Redesigning a nanobody loop by loop against RidA

The target is the enamine deaminase RidA from an alphaproteobacterium.

Target sequence: MAKITRTNPEGISKPFSNYSHVVTAEGAQKLVFCAGQVGADVDGKVLPPDDFDAQAKMVMANLTKALAAGGAKIADVTKITIYICNPHDVPKARGLLQTYFAGAAPASTLCILRGLANPNFLLEIEAIAAV

Starting nanobody: QVQLVESGGGLVQAGDSLRVSCAGSGFTSSFDSVGWFRQAPGKEREFVASIFDVGIINYADSVRGRFTISRDNAESMMYLQMNSLKPEDTAVYYCAAWNFSDVDDNGNLGGAYWGQGTQVTVSS

Here is the predicted structure of the unmutated complex.
């Protein structure tokens, strides 16, 4: 089982939301790499393109399943990258960090993109976990 | 209107177990997440545990492995089983319900609903 250490070194500004500047995993026996998860159901149907909350909940459900396939849980995530397409969704993306990752702040990147592979995807989240 | 009522607090010895409960209408139909926060005397309220309607569970590092959160949707109840209690677990424990989209960038749960709290005291 990996020993996870989360740090915010002096000389870097405080994180702007619930993330750590550095996450170290020592003695990990397995790394789990999750492809970016999107707001699509098991049949590949994309949730409504005007409903960020519905897509975000689906993304987190899909990410949880992807992690479980590798034997990991949300708490084992060391790094995430959150891709969104609309700057107005930044507060909601930060809410995902504050709630779904409460108690265990991963290293995090949040990017606002011109678009994702399907123009109806409002967000995509990829993750790396260590167990 | 959501009402959250905690119960089950009390005075226990270090190493003991205690279960606190939260009763509330609308848990499953109105909120993404329900959970527990605690506030020790002279300290700020801190996150303890949460459980989402999709089964995701989070714990603060200080309680992971000792505390277990669960919910009973049929009874509109949420529970926190606290094992191996330490004096530093002494606090008022608050039940809360919230949505991910209502939390601000500073971690404030301005859109959350809160119970009145139940006192847990752990003596050595």
């Amino acid at each position: 089982m990996a020993k996870i250490t989360r740090t915010n070194p002096e000389g870097i500004s405080k994180p702007f939301s619930n993330y750590s500047h550095v996450v170290t995993a020592e003695g990990a026996q397995k790394l789990v790499f999750c492809a970016g998860q999107v707001g699509a159901d098991v049949d590949g149907k994309v949730l409504p393109p005007d409903d960020f909350d519905a897509q975000a909940k689906m993304v987190m459900a899909n990410l949880t399943k992807a992690l479980a396939a590798g034997g990991a849980k949300i708490a084992d995530v060391t790094k995430i990258t959150i891709y969104i397409c609309n700057p107005h969704d930044v507060p909601k993306a930060r809410g995902l960090l504050q709630t779904y990752f409460a108690g265990a702040a991963p290293a995090s990147t949040l990017c606002i993109l011109r678009g994702l592979a399907n123009p109806n995807f409002l967000l995509e989240i990829e993750a790396i976990a260590a167990v | 209107q959501v009402q959250l009522v905690e119960s089950g607090g009390g005075l226990v010895q270090a190493g003991d177990s205690l279960r606190v409960s939260c009763a509330g209408s609308g848990f499953t139909s109105s909120f993404d997440s329900v959970g527990w926060f605690r506030q020790a005397p002279g300290k700020e309220r801190e996150f303890v545990a949460s459980i989402f309607d999709v089964g995701i569970i989070n714990y603060a590092d200080s309680v992971r492995g000792r505390f277990t959160i669960s919910r009973d949707n049929a009874e509109s109840m949420m529970y926190l089983q606290m094992n191996s209690l330490k004096p530093e677990d002494t606090a008022v424990y608050y039940c809360a319900a919230w949505n991910f989209s209502d939390v601000d960038d500073n971690g404030n749960l301005g859109g959350a609903y809160w119970g009145q709290g139940t006192q847990v005291t752990v003596s050595s």

Every structure and binding verdict below comes from computational prediction; nothing was measured in a laboratory.

The first design carried the mutation F100Y, with residues numbered straight along each chain. Phe100 sits in the nanobody's CDR3, where it packed against a broad patch of the target: Phe52, Asp53, Ala56, Lys57, Lys92, Gly95, Leu96, Thr99 and Tyr100. It was F100Y whose consequences for predicted binding were tested here: binding worsened, and the starting nanobody remained the incumbent. The model could not place the new tyrosine reliably. One plausible reason is that its added hydroxyl put a polar group into a closely packed, largely nonpolar contact.

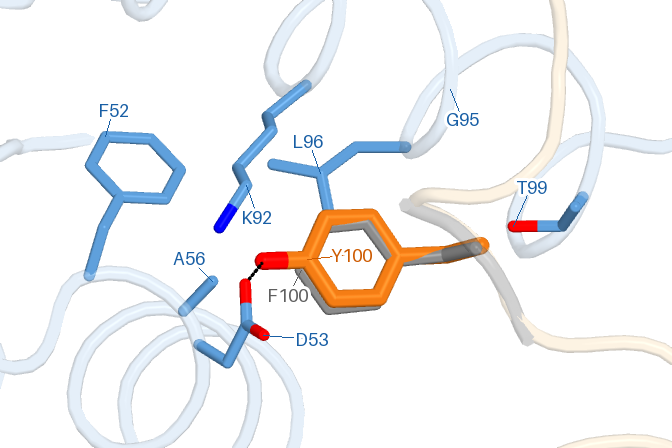
F100Y in close-up, with the old side chain in gray, the new one in orange and the target's Phe52, Asp53, Ala56, Lys92, Gly95, Leu96 and Thr99 in blue. The close-ups each come from a single predicted structure, whose polar contacts are dashed; only those that persist from model to model count as bonds in the text.

The next design combined D32L + Y59R. The binder's Asp32, in CDR1, formed a salt bridge with the target's Lys57, while its Tyr59, in CDR2, only grazed the target's Ala102 and Gly103. Set against the incumbent, D32L + Y59R was predicted to underperform it by a wide margin, so neither mutation was kept. No trustworthy placement emerged for either new residue. Leucine has no charge to offer Lys57, which probably hurt, though this pair cannot show how much the arginine contributed.

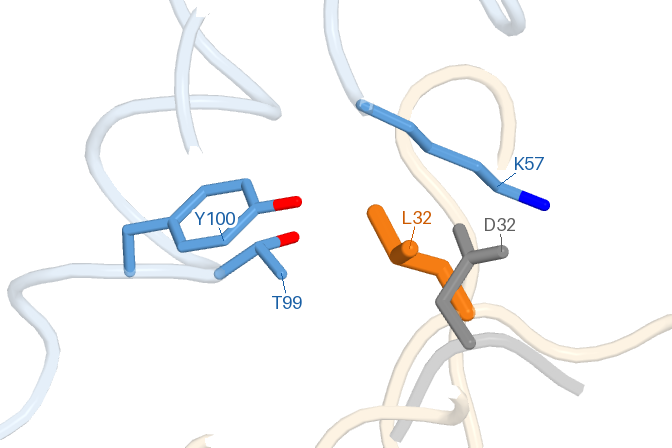
D32L in close-up, with the target's Lys57, Thr99 and Tyr100.

F100P + S101A changed two neighbors in CDR3. Phe100 made the broad packing contact already described, and the binder's Ser101 hydrogen-bonded to the target's Asp53 and packed against its Lys92. Our model suggested that F100P + S101A severely hindered recognition of the target, and the incumbent stayed. The positions of both new side chains were too uncertain to read. Proline lacks phenylalanine's aromatic ring and alanine lacks serine's hydroxyl, so either loss, or both, may be responsible.

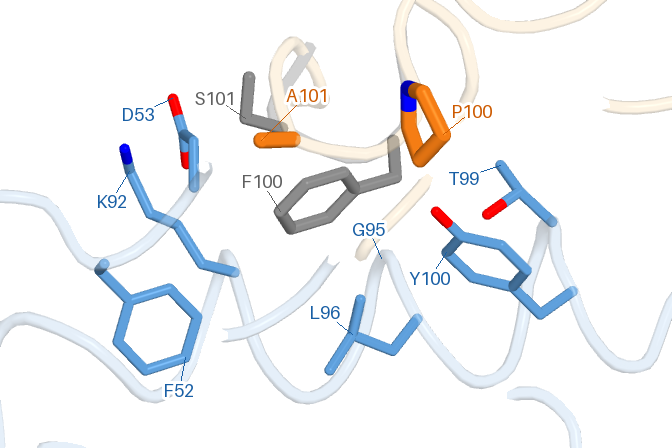
F100P + S101A in close-up, with the target's Phe52, Asp53, Lys92, Gly95, Leu96, Thr99 and Tyr100.

N58S was a single mutation in CDR2. The side chain of Asn58 hydrogen-bonded to the target's backbone at Thr99 and Tyr100, and it also packed on Ala102. It was N58S whose effect on predicted binding was in question: binding worsened, and asparagine was retained. With no dependable view of how Ser58 sat, the contacts do not explain the result.

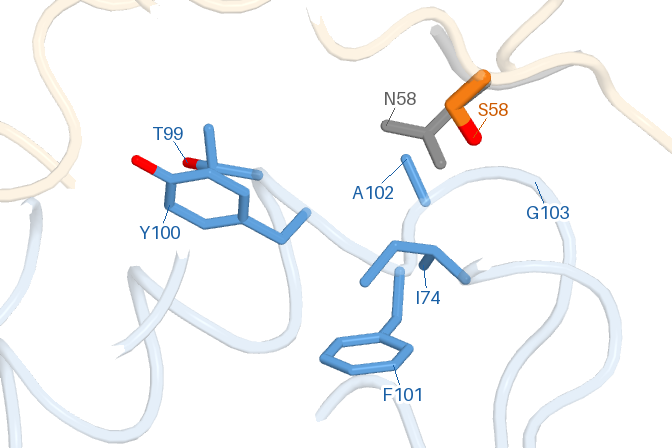
N58S in close-up, with the target's Ile74, Thr99, Tyr100, Phe101, Ala102 and Gly103.

S50T + Y59E touched two CDR2 positions at the fringe of the interface. The binder's Ser50 made only slight contact with the target's Thr99, and its Tyr59 little more with Ala102 and Gly103. Set against the incumbent, S50T + Y59E was predicted to match it, which was not enough to replace it. Neither new residue held a steady contact. Elsewhere, the salt bridge to the target's Lys57 passed from the binder's Asp32 to its Asp53, while Asp32 still packed on that lysine and the binder's Val54 packed on Ala61. Such a swap of one acid for another may be why little changed overall.

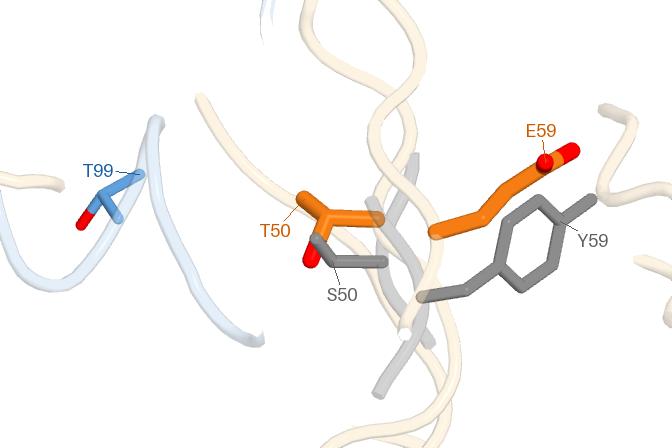
S50T + Y59E in close-up, with the target's Thr99.

V103E + N106Y returned to CDR3. The binder's Val103 packed on the target's Gln98, whereas its Asn106 had no steady contact. Our model suggested that V103E + N106Y strongly hindered recognition of the target, and both mutations were dropped. Neither new side chain could be placed with confidence. Glutamate brings a larger, charged group to a spot where a small nonpolar one had packed, a likely problem, but the tyrosine's share is unknown.

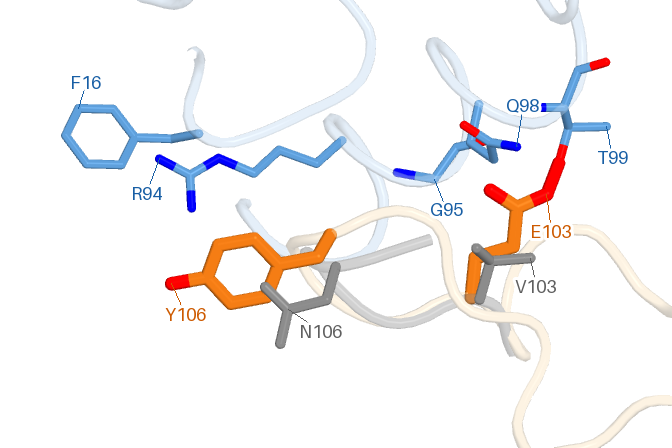
V103E + N106Y in close-up, with the target's Phe16, Arg94, Gly95, Gln98 and Thr99.

N58L + S101V paired a CDR2 position with one in CDR3. Asn58 supplied the side-chain hydrogen bonds to the target's backbone at Thr99 and Tyr100, and Ser101 the one to its Asp53. It was N58L + S101V whose consequences for predicted binding were examined: binding worsened greatly, and the incumbent was unchanged. The modelled pose was again too uncertain to show new contacts. Valine cannot replace serine's hydrogen bond to Asp53, which may be part of the cause, but the two mutations were not separated.

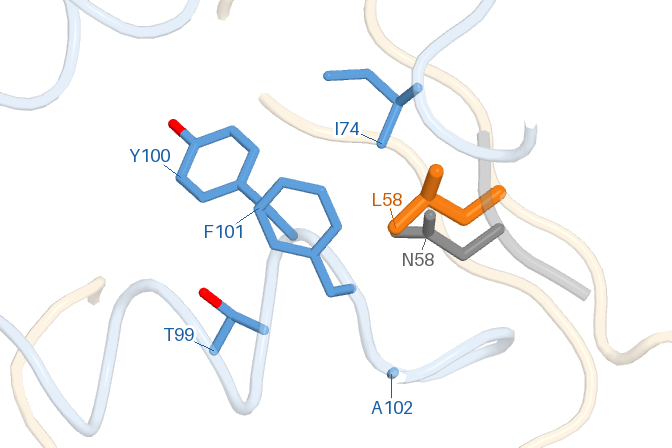
N58L in close-up, with the target's Ile74, Thr99, Tyr100, Phe101 and Ala102.

V103L altered the CDR3 valine alone, the residue that packed on the target's Gln98. Set against the incumbent, V103L was predicted to underperform it, so valine stayed. The model gave no reliable position for the leucine. Since leucine is also nonpolar, its greater size is the more likely difficulty.

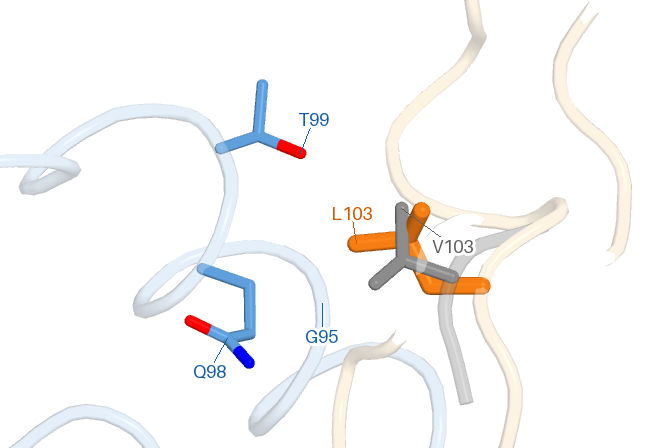
V103L in close-up, with the target's Gly95, Gln98 and Thr99.

D104V + N106F changed two CDR3 residues, neither of which had a steady contact with the target. Our model suggested that D104V + N106F enhanced recognition of the target, and the design became the new incumbent, carrying both mutations forward. Phe106 now packed on the target's Ser17 and Asn18, while Val104 still made no steady contact. The binder's Asp32 also packed on Lys57, and its Val103 on Thr99. The large aromatic ring probably covered surface that asparagine had left untouched, although the valine's contribution was not isolated.

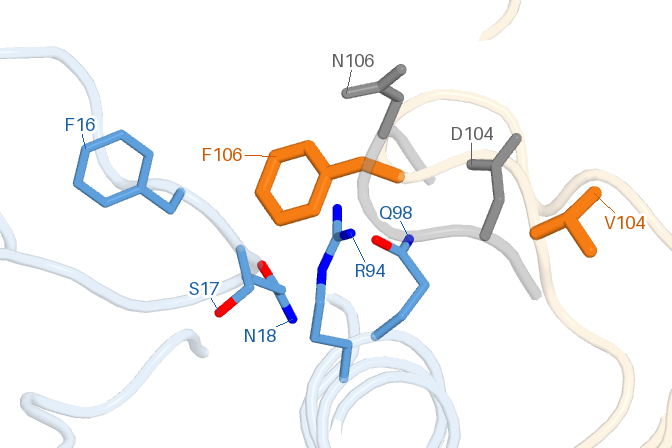
D104V + N106F in close-up, with the target's Phe16, Ser17, Asn18, Arg94 and Gln98.

F100L + S101A was built on that incumbent. Phe100 still packed across the target's helical patch, and Ser101 still hydrogen-bonded to Asp53 and packed on Lys92. It was F100L + S101A whose effect on predicted binding was weighed: binding worsened greatly, and neither mutation was carried forward. No confident placement was available for the new residues. Leucine is nonpolar but has no aromatic ring, and alanine cannot make serine's side-chain hydrogen bond; either could account for the drop.

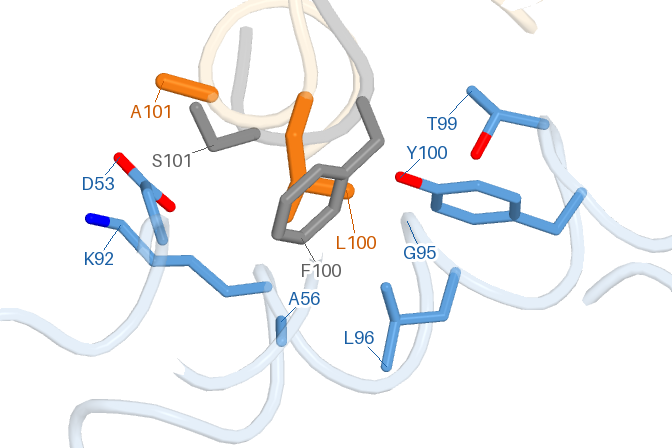
F100L + S101A in close-up, with the target's Asp53, Ala56, Lys92, Gly95, Leu96, Thr99 and Tyr100.

V54I made a small change in CDR2, where the binder's Val54 only brushed the target's Ala61 and Tyr100. Set against the incumbent, V54I was predicted to outperform it, and it was carried forward. Ile54 packed on the target's Met60 and Ala61. Isoleucine is slightly larger than valine and equally nonpolar, which probably let it fill this contact better.

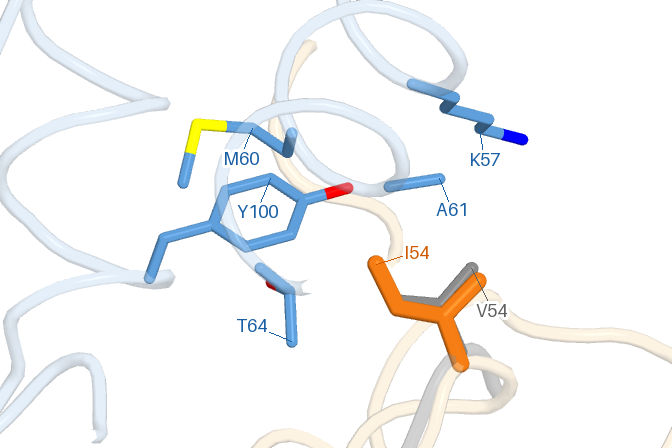
V54I in close-up, with the target's Lys57, Met60, Ala61, Thr64 and Tyr100.

D32V tested the CDR1 aspartate by itself, replacing the residue that formed a salt bridge with the target's Lys57. Our model suggested that D32V severely hindered recognition of the target, so Asp32 was kept. Val32 had no dependable pose. As with leucine at this position, the likely reason is the loss of a negative charge facing the lysine.

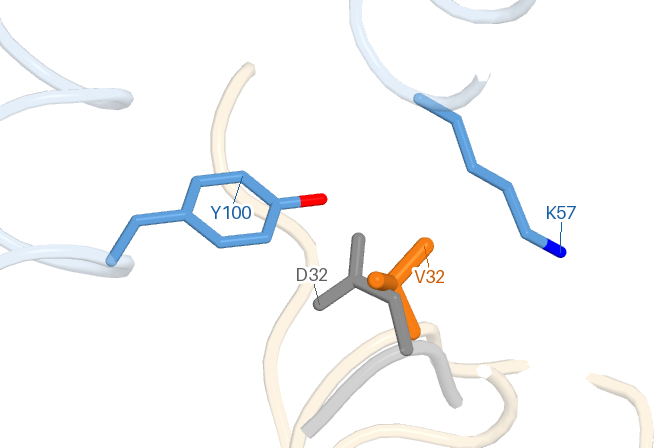
D32V in close-up, with the target's Lys57 and Tyr100.

L109W lay late in CDR3, where the binder's Leu109 had no steady contact with the target. It was L109W whose consequences for predicted binding were followed: binding improved, and tryptophan joined the incumbent. Trp109 packed on the target's Gln98 and Thr99. Nearby, Val103 gave up its packing on Thr99 but gained a hydrogen bond from its backbone to Gln98, and Val104 packed on Pro91 and Gly95. The broad aromatic side chain plausibly added contact where leucine had made none.

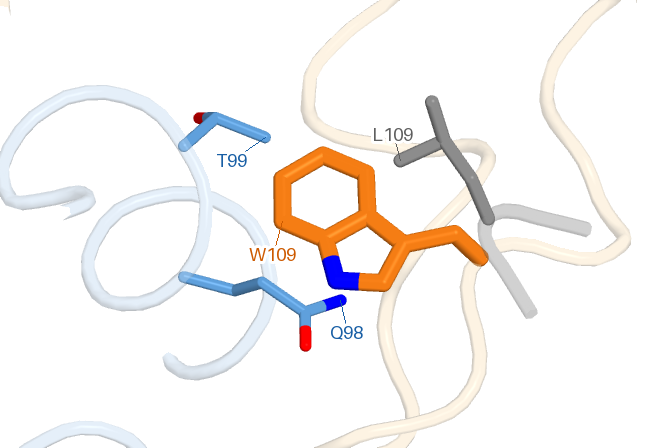
L109W in close-up, with the target's Gln98 and Thr99.

G107A changed a CDR3 glycine whose backbone hydrogen-bonded to the target's Gln98. Set against the incumbent, G107A was predicted to underperform it, and glycine stayed. Ala107 made no steady contact. Val103 also lost its backbone hydrogen bond to Gln98, and Val104 its packing on Pro91 and Gly95. Phe106 gained a backbone hydrogen bond to Gln98 and packing on Arg94, while Val103 packed on Thr99. Even alanine's small side chain may have been enough to disturb the loop.

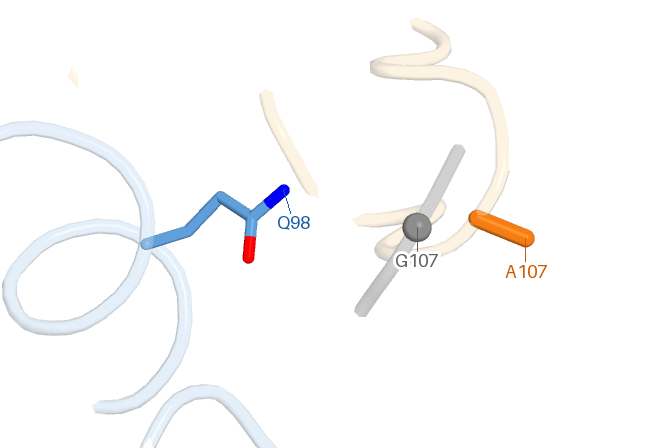
G107A in close-up, with the target's Gln98.

F52T + N58G altered two CDR2 residues. The binder's Phe52 packed on the target's Thr99 and Tyr100, and its Asn58 hydrogen-bonded to the backbone of those same residues and packed on Ala102. Our model suggested that F52T + N58G enhanced recognition of the target, and both mutations were carried forward. Thr52 kept only Tyr100, and Gly58 little more than a touch on Ala102. In exchange, the binder's Asp53 hydrogen-bonded to Tyr100, Ile54 packed on that tyrosine, and Trp98 hydrogen-bonded to Thr99. Some packing by Phe47, Val104 and Trp109 was lost. The smaller side chains may have left room for their neighbors to resettle, but the pair does not show which mutation mattered.

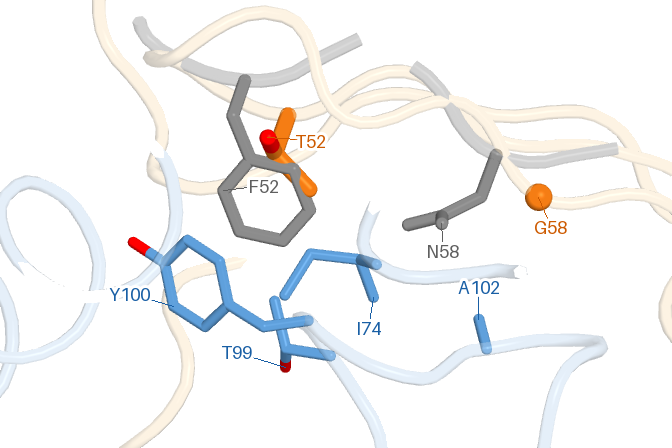
F52T + N58G in close-up, with the target's Ile74, Thr99, Tyr100 and Ala102.

D53S replaced the binder's CDR2 aspartate, which formed a salt bridge with the target's Lys57 and a hydrogen bond to its Tyr100. It was D53S whose effect on predicted binding was checked: binding held about level, and the incumbent kept its aspartate. Ser53 made no steady contact. Asp32, also facing Lys57, may have compensated for the lost charge.

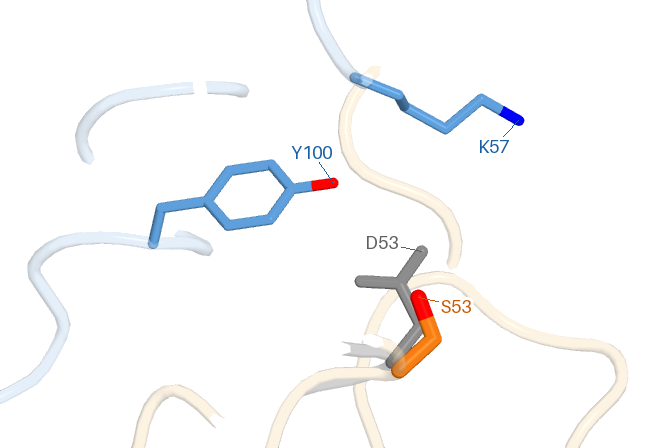
D53S in close-up, with the target's Lys57 and Tyr100.

N108R concerned a CDR3 residue that barely reached the target's Gln98. Set against the incumbent, N108R was predicted to match it, so it was not adopted. Arg108 made the same marginal contact as asparagine, consistent with a position that has little influence.

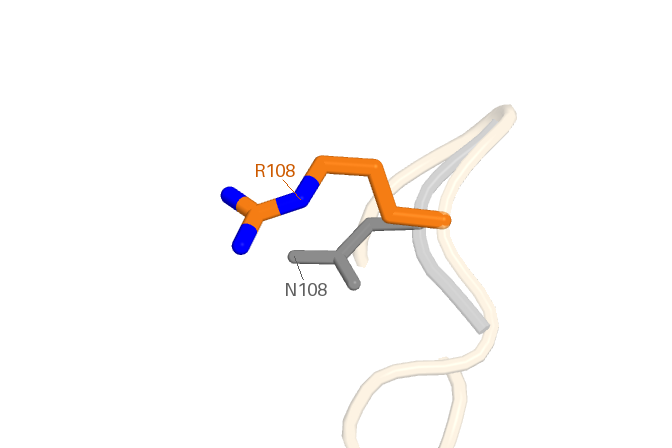
N108R in close-up, with no target residue near enough to be drawn.

The best design overall was therefore the incumbent carrying D104V + N106F + V54I + L109W + F52T + N58G, predicted to bind far better than the starting nanobody.

Final nanobody: QVQLVESGGGLVQAGDSLRVSCAGSGFTSSFDSVGWFRQAPGKEREFVASITDIGIIGYADSVRGRFTISRDNAESMMYLQMNSLKPEDTAVYYCAAWNFSDVVDFGNWGGAYWGQGTQVTVSS

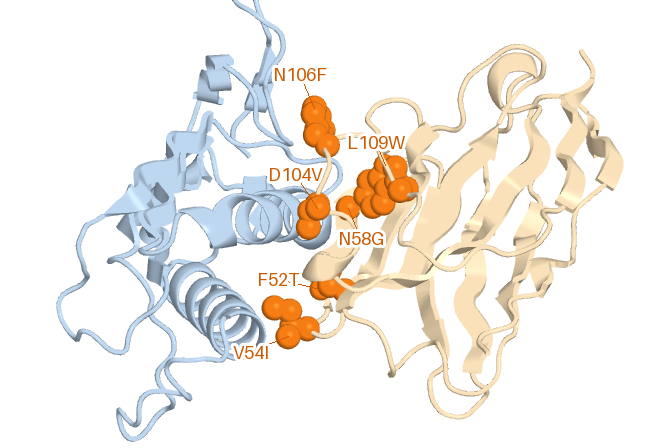
The whole final complex, with the target in pale blue, the binder in pale orange and the side chains that differ from the start shown as orange spheres.

What does this target want from a binder? The predictions favor a negative charge at position 32, facing the target's Lys57: both nonpolar replacements fared far worse, one of them alone. Aspartate at 53 adds to that contact but appears dispensable. At 100 they favor phenylalanine, whose ring spans the target's helical patch; tyrosine alone was worse, and proline and leucine did badly in pairs. Serine at 101 looks worth keeping for its hydrogen bond to the target's Asp53, though it was never tested alone.

Around the target's Gln98, the predictions favor a compact valine at 103, glycine at 107 and a broad aromatic at 109. Phenylalanine at 106 reaches Ser17 and Asn18, and isoleucine at 54 suits the nonpolar surface near Met60, though the credit for 106 is shared with valine at 104. Position 58 is subtler: serine alone was worse, yet glycine did well alongside threonine at 52, so those two are best treated as a pair. The changes to avoid are removing the charge at 32, altering the phenylalanine at 100, and enlarging the side chains at 103 or 107.